# Mutations in a nanobody designed against Crossiella GrpE

The target is the nucleotide exchange factor GrpE from Crossiella, possibly a single domain of it.

Target sequence: MRWRRFRAGLRQHRQHRPFRIAEPAWDAADRTRLTELAAELTAALTSPPPRQPPLAERELAVAATNLWKARRKIYRAEADTSREGRQIARYLRTIQESLDAAGVVIQDHTGTGYHAGLSLEVLAYEEDPAVTGEVVTETVRPSVYVNGQRIQMGQVLVGFPPADRPGESEHE

Starting nanobody, numbered sequentially along the chain: QVQLVETGGGLVQPGGSLRLSCTASGFTIRFRNMTWYRQAPGKQRELVAVIWSASGNTNYTDSVRGRFTISRDNTKNMVYLQMNSLKPEDTAVYYCNVRKGDSWGQGTQVTVSS

Structure prediction before any mutation:
Amino acid sequence: MRWRRFRAGLRQHRQHRPFRIAEPAWDAADRTRLTELAAELTAALTSPPPRQPPLAERELAVAATNLWKARRKIYRAEADTSREGRQIARYLRTIQESLDAAGVVIQDHTGTGYHAGLSLEVLAYEEDPAVTGEVVTETVRPSVYVNGQRIQMGQVLVGFPPADRPGESEHE
Amino acid sequence: QVQLVETGGGLVQPGGSLRLSCTASGFTIRFRNMTWYRQAPGKQRELVAVIWSASGNTNYTDSVRGRFTISRDNTKNMVYLQMNSLKPEDTAVYYCNVRKGDSWGQGTQVTVSS
């Protein structure tokens, strides 16, 4: 209630600099009321609502990771070329699409350009003549996000090109 | 027997376009990371592009980024390189391969003449 008068009292400002204007910039009562309102808002916003335990994130990351592993295994085994394998691949794809719609994103980083700003755990760096720059050459564990928040950091291997082509690559 | 056959090269004017094709036999490309290389006269073979099988991501050397596009058709066992805005510096024999593979085809000649 008093906050509306306080906001209306800000009539100006413009500005309180330089101090040739007769009005006080903000009086002590106005600052006290703002501080009290901020404290009330902070308390209300930080009150723990009844909410689900965050333990589900760990199990969700495990499930998402195993879904990713299963999809890769079916893909590599060529199982999606048989009727039954195609049906299993379809089920796994549908599961991932449903997770995507629910805000759960599973990210395979392979082939992504690497830079230190990425939130990835690099397990190894390898010199690799078959990359065009610093590139993720293998994803060991995917990143998992829920509604844009990372619940699992991906684990990757990074390749980098030879700094000076060794000159002997001609026999390879 | 593992074999890679490159086609689609030719003579083209600067600014022109070509589409290279690579047909693989003796193995399926579906599960392989595939590459294009090129070798200009008197130079070492250089990597041009990579396509990653699982993610579908692609990478390009700086001199071709934005002009060349690598793609694949797993059902036809083929890899492609769409080359746009060609420059005389792109003149080379182009080769496809499995990433880190050591079996090379004959390649296909691309000549960009002013």

The structures and binding effects described here may be plausible, but all are computed and none is measured.

## 1. Ala54 to Gly

Ala54, in CDR2 of the nanobody, only grazes target residues Tyr75 and Asp108. The sequence containing Gly54 is predicted to bind more loosely, and the starting design is kept. The mutant has no reliably placed complex. Glycine removes what little side chain was available for packing and probably makes the loop more flexible.

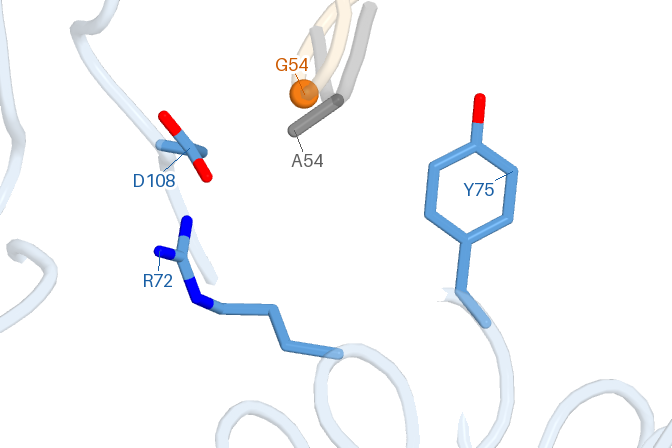
Ala54 to Gly, overlaid on the earlier pose near target Arg72, Tyr75 and Asp108, with the old side chain gray, the new one orange and target residues blue. Throughout, dashed lines are the polar contacts of just the one model drawn; the description keeps to bonds found in a majority of the models.

## 2. Asn57 to Gly

Asn57 in CDR2 lies along a target loop, where it hydrogen-bonds to the Thr110 backbone and to Thr112 and rests against Gly111. The mutation is predicted to be unfavorable for binding and is dropped. No dependable pose emerges, plausibly because glycine has no amide side chain with which to hold this loop.

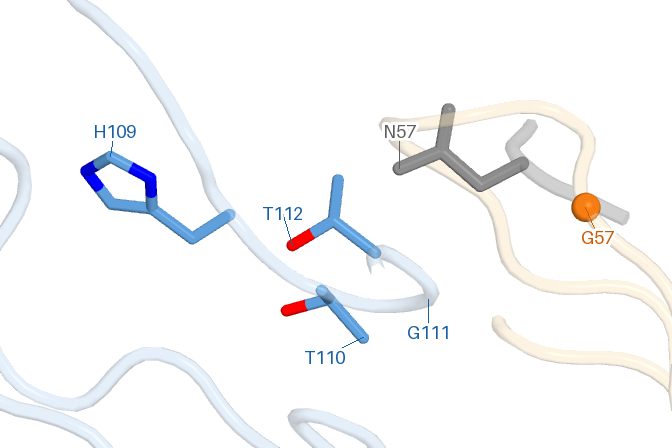
Asn57 to Gly beside target His109, Thr110, Gly111 and Thr112.

## 3. Phe31 to Leu

Phe31 in CDR1 packs against target Tyr75, Arg76 and Glu78, where a helix gives way to a loop. Relative to the best design so far, leucine does essentially nothing to predicted binding, so Phe31 stays. Leu31 touches the same residues, which suggests that a branched hydrophobic side chain can stand in for the aromatic ring.

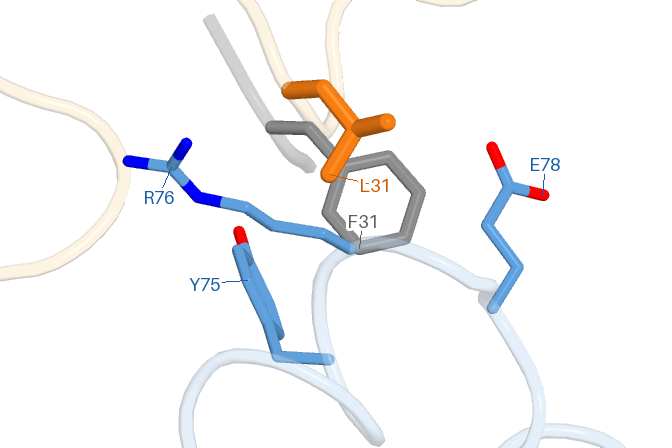
Phe31 to Leu with target Tyr75, Arg76 and Glu78.

## 4. Lys100 to Gln

Lys100 in CDR3 forms a salt bridge with Asp128 in a target loop. The Gln100 mutant is expected to bind much worse and is discarded. Its position on the target is uncertain. Glutamine is long and polar but neutral, so the positive charge is probably what matters here.

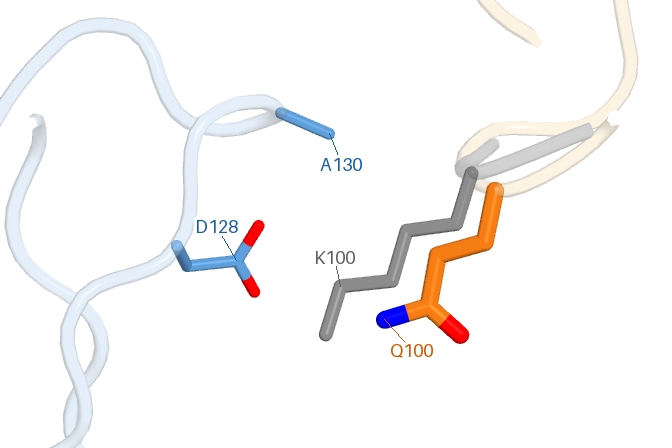
Lys100 to Gln, overlaid on the earlier pose near target Asp128 and Ala130.

## 5. Phe31 to Met

The mutation replaces the CDR1 ring that lies against target Tyr75, Arg76 and Glu78. It is predicted to reduce affinity, and Phe31 is retained. The mutant lacks a trustworthy pose, so contacts cannot explain the difference from leucine. Methionine is also hydrophobic, but its flexible, unbranched chain may pack less firmly.

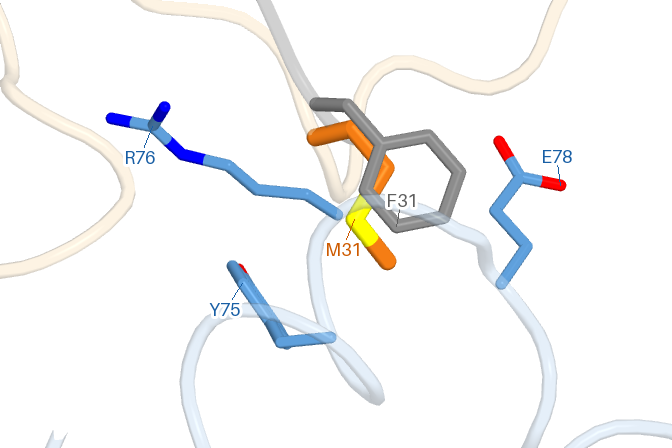
Phe31 to Met with target Tyr75, Arg76 and Glu78.

## 6. Ser55 to Asn

Ser55 in CDR2 hydrogen-bonds to the backbone of target Thr110. Predicted binding worsens with asparagine, and the mutation is not kept. No clear binding mode is found. A short hydroxyl side chain may suit this close approach to the backbone better than a longer amide does.

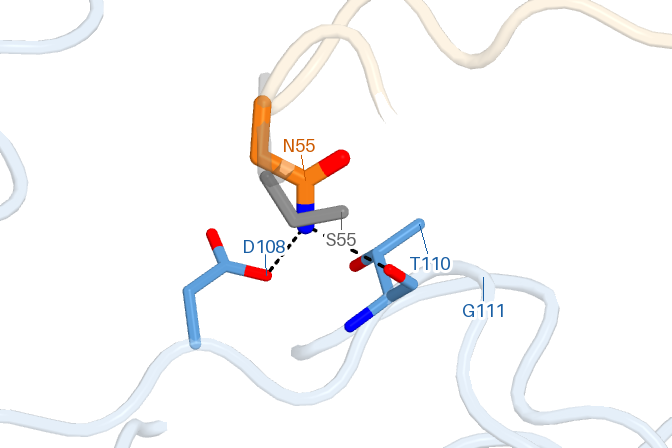
Ser55 to Asn near target Asp108, Thr110 and Gly111.

## 7. Asn57 to Trp

The native side chain here is the CDR2 amide that contacts target Thr110, Gly111 and Thr112. The sequence containing Trp57 is predicted to bind far more loosely and is set aside. The complex cannot be modelled with confidence. The indole probably cannot reproduce the hydrogen bonds of asparagine, and its bulk may crowd the loop.

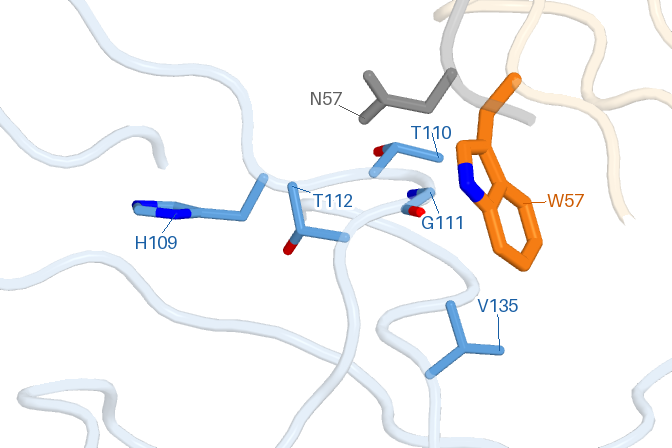
Asn57 to Trp near target His109 to Thr112 and Val135.

## 8. Asn59 to Trp

Asn59 in CDR2 hydrogen-bonds to the backbone of target Gly111 and packs against Val135 on a strand. Tryptophan is predicted to be strongly unfavorable for binding, so Asn59 remains. The mutant settles into no reliable pose. Although Val135 offers hydrophobic surface, the site seems to suit a compact hydrogen-bonding group better than a large ring.

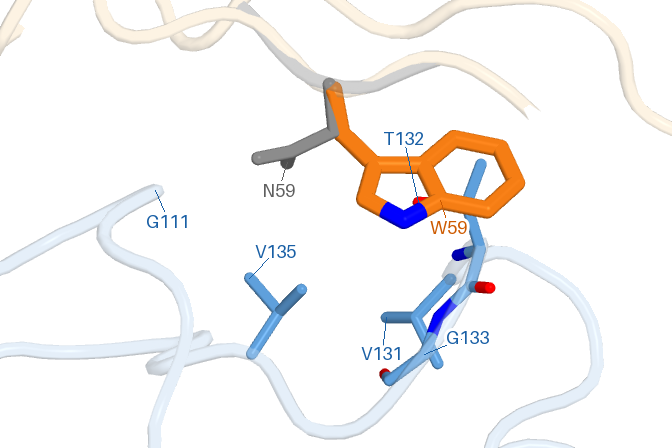
Asn59 to Trp, overlaid on the earlier pose near target Gly111, Val131, Thr132 and Val135.

## 9. Arg99 to Phe

Arg99 in CDR3 forms a salt bridge with target Asp128, and it both packs against Ala130 and hydrogen-bonds to its backbone. Phenylalanine sharply reduces predicted binding relative to the best design so far, and is rejected. The docking is uncertain. A phenyl ring could still offer packing, but it supplies neither the charge nor the hydrogen-bond donors of arginine.

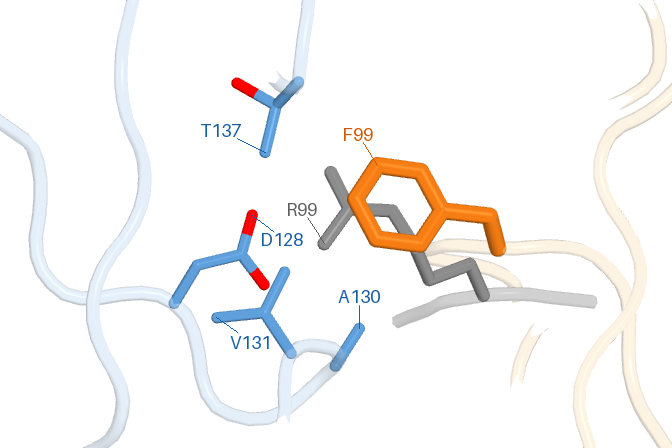
Arg99 to Phe with target Asp128, Ala130, Val131 and Thr137.

## 10. Arg99 to Asp

This mutation reverses the charge of the CDR3 residue paired with target Asp128 and Ala130. The mutant is expected to bind worse, and Arg99 is kept. Again no dependable complex is obtained. Loss of the arginine interactions probably underlies both results at this position, although the contacts do not explain why an acid facing Asp128 costs less than phenylalanine.

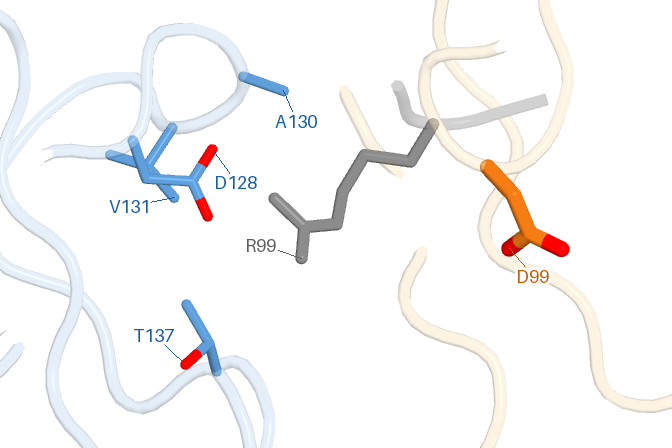
Arg99 to Asp, overlaid on the earlier pose near target Asp128, Ala130, Val131 and Thr137.

## 11. Asn59 to Asp

Aspartate keeps the shape of the CDR2 asparagine that contacts target Gly111 and Val135. The mutation is classed as affinity-reducing in the prediction and is not adopted. Its pose is unresolved. A carboxylate cannot donate a hydrogen bond to a backbone carbonyl and is costly to bury, so the site probably needs a neutral amide as well as a good fit.

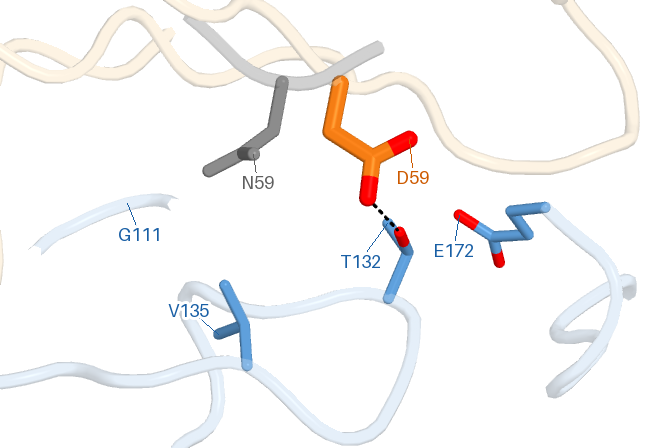
Asn59 to Asp near target Gly111, Thr132 and Val135.

## 12. Ala54 to Leu

Ala54 in CDR2 makes only marginal contact with target Tyr75 and Asp108. Predicted binding improves greatly with leucine, and this mutant becomes the best design so far. Leu54 packs against Arg72 and Tyr75 on a target helix, and nanobody Asn59 gains contact with target Thr132. Leucine probably fills space that alanine leaves empty, against the tyrosine ring and the aliphatic stem of the arginine. This agrees with the predicted loss for glycine.

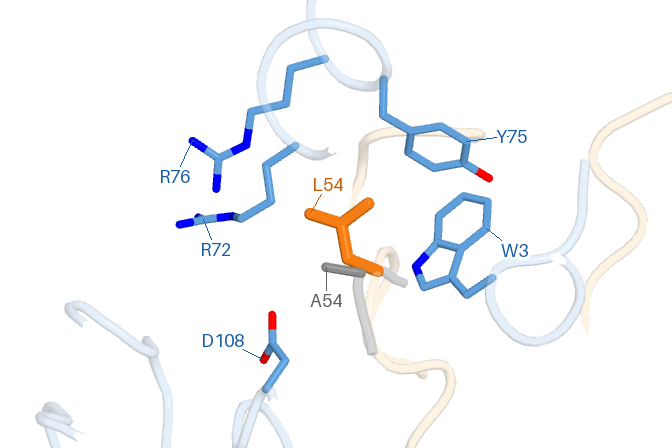
Ala54 to Leu with target Arg72, Tyr75, Arg76 and Asp108.

## 13. Thr28 to Leu

In the Leu54 design, Thr28 of CDR1 rests against target Glu78. The sequence containing Leu28 is predicted to bind about as tightly, so Thr28 stays. Leu28 merely brushes target Thr81, while its neighbors rearrange. Nanobody Phe31 trades target Arg76 for Asp80 and Thr81, nanobody Arg32 gains a salt bridge with Glu78, and nanobody Arg30 stops packing against Tyr75. These gains and losses may roughly cancel.

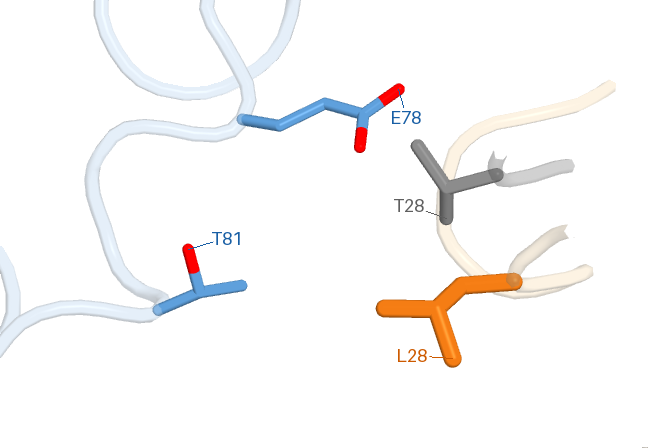
Thr28 to Leu near target Glu78 and Thr81.

## 14. Ser53 to Gly

Ser53 in CDR2 has no persistent target contact in the Leu54 design, although it made a backbone hydrogen bond with target Tyr75 in the starting design. Glycine is predicted to be highly unfavorable for binding and is dropped. The mutant has no credible pose, and lost contacts do not account for this. Glycine may loosen the turn that presents nanobody Trp52, Leu54 and Ser55.

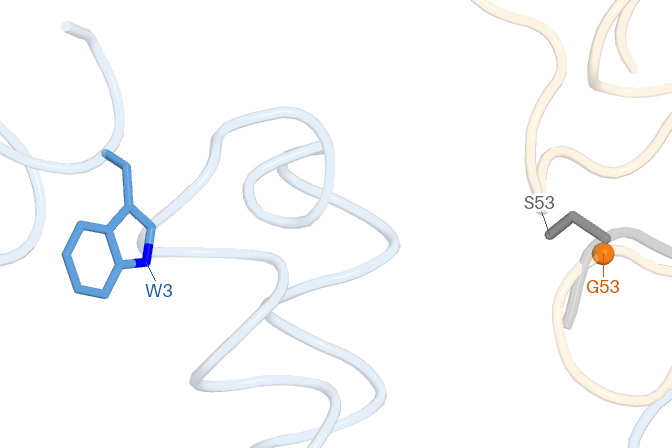
Ser53 to Gly with target Trp3.

## 15. Asn57 to Ser

In the Leu54 design, Asn57 of CDR2 still hydrogen-bonds to target Thr110 and Thr112 and lies against Gly111. Serine greatly reduces predicted binding, and Asn57 is retained. No reliable placement is found. Serine is polar but probably too short to make the same bonds. Together with glycine and tryptophan, it points to a need for the particular reach and geometry of the amide.

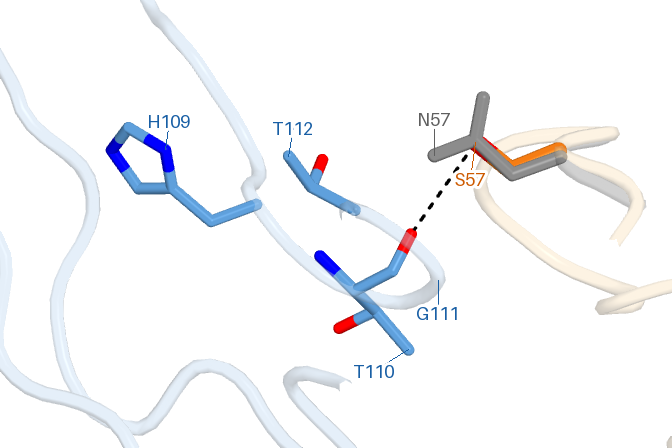
Asn57 to Ser beside target His109, Thr110, Gly111 and Thr112.

## 16. Arg30 to Glu

Arg30 in CDR1 packs against target Tyr75 and forms a salt bridge with Asp80. The Glu30 mutant is expected to bind better and becomes the best design so far, retaining Leu54. The pose shifts, and Glu30 pairs with Arg93 on a target helix.

Nanobody Ser53, Leu54 and Ser55 gain packing against target Tyr75, Arg71 and Asp108, respectively. Nanobody Phe31 loses contact with target Arg76 and Glu78, and nanobody Trp52 with target Val135. Because this part of the target carries both charges, a reversal can find a new partner. The gain probably reflects the new salt bridge together with the closer seating of CDR2.

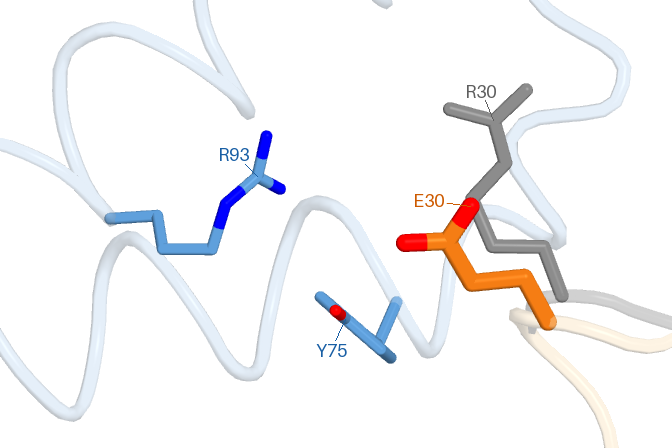
Arg30 to Glu near target Tyr75 and Arg93, with the previous nanobody overlaid on the new pose.

## 17. Leu54 to Phe

In the design carrying Glu30, Leu54 of CDR2 packs against Trp68, Arg71, Arg72 and Tyr75 along the target helix. The mutation is predicted to reduce affinity, so Leu54 is kept. Phe54 touches the same residues and also reaches target Asp108. Nanobody Glu30 and Ser53 gain backbone hydrogen bonds with Tyr75, but the salt bridge from Glu30 to target Arg93 is lost. The larger ring may push the nanobody slightly out of register, at a cost that the added contacts do not repay.

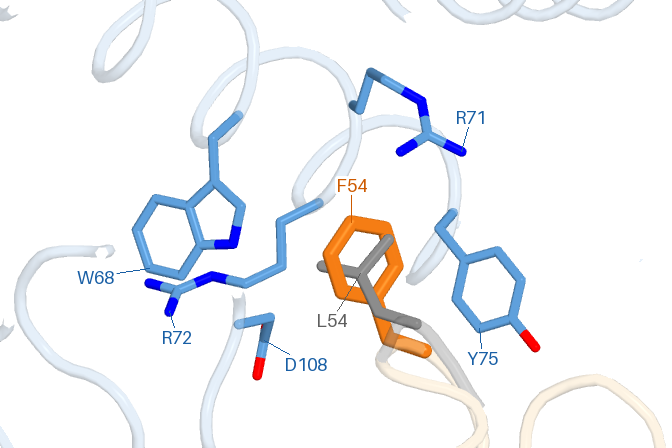
Leu54 to Phe with target Trp68, Arg71, Arg72, Tyr75 and Asp108.

## 18. Phe31 to Glu

In the shifted pose, Phe31 of CDR1 packs only against target Tyr75. Predicted binding worsens markedly with glutamate, and the mutation is discarded. The mutant has no well-defined pose. Glutamate probably gives up nonpolar packing on the tyrosine and may be repelled by target Asp80, so the acid that suits position 30 does not suit its neighbor.

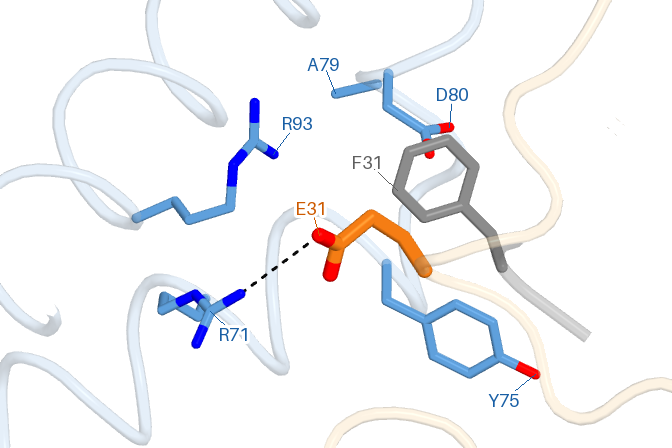
Phe31 to Glu near target Arg71, Tyr75, Asp80 and Arg93.

## Final design and what the target favors

The best design overall is mutant 16, which carries Ala54 to Leu and Arg30 to Glu. It is predicted to bind far better than the starting nanobody, and its interface is modelled with confidence.

Final sequence: QVQLVETGGGLVQPGGSLRLSCTASGFTIEFRNMTWYRQAPGKQRELVAVIWSLSGNTNYTDSVRGRFTISRDNTKNMVYLQMNSLKPEDTAVYYCNVRKGDSWGQGTQVTVSS

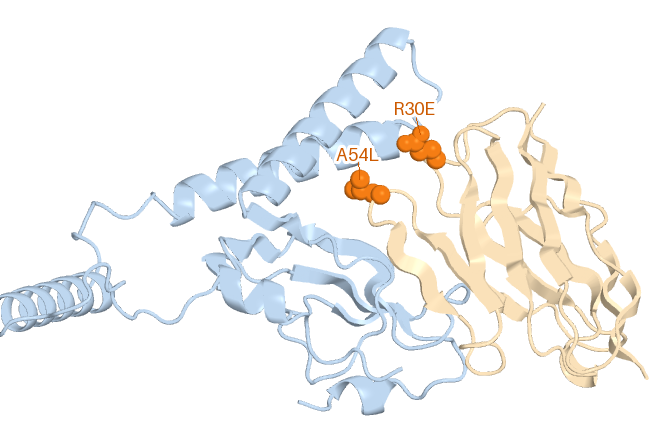
The final complex, with the target pale blue, the nanobody pale orange and the side chains that differ from the start as orange spheres.

Against the target helix running from Trp68 to Tyr75, the predictions favor well-fitted hydrophobic side chains. Leucine suits nanobody position 54 better than either alanine or phenylalanine. Position 31 favors phenylalanine, with leucine comparable in the starting design. Glutamate at position 30 reaches target Arg93, while nanobody Arg32 pairs with target Glu78 and Asp80.

Along the target loop from Asp108 to Thr112 and the adjacent Val135, the predictions favor compact, neutral polar residues: Ser55, Asn57 and Asn59. Opposite target Asp128, they favor the positive charges of both Arg99 and Lys100. Nanobody Trp52 packs against target Thr110, Gly111 and Thr137, and framework residues Leu47, Tyr60 and Thr61 meet the target stretch from Ala130 to Thr132, but these positions are not tested by mutation.

The predictions disfavor glycine at CDR2 positions 53, 54 and 57, tryptophan in place of either interface asparagine, methionine or glutamate at position 31, and loss of either CDR3 charge. Even modest polar changes at positions 55, 57 and 59 lower predicted binding.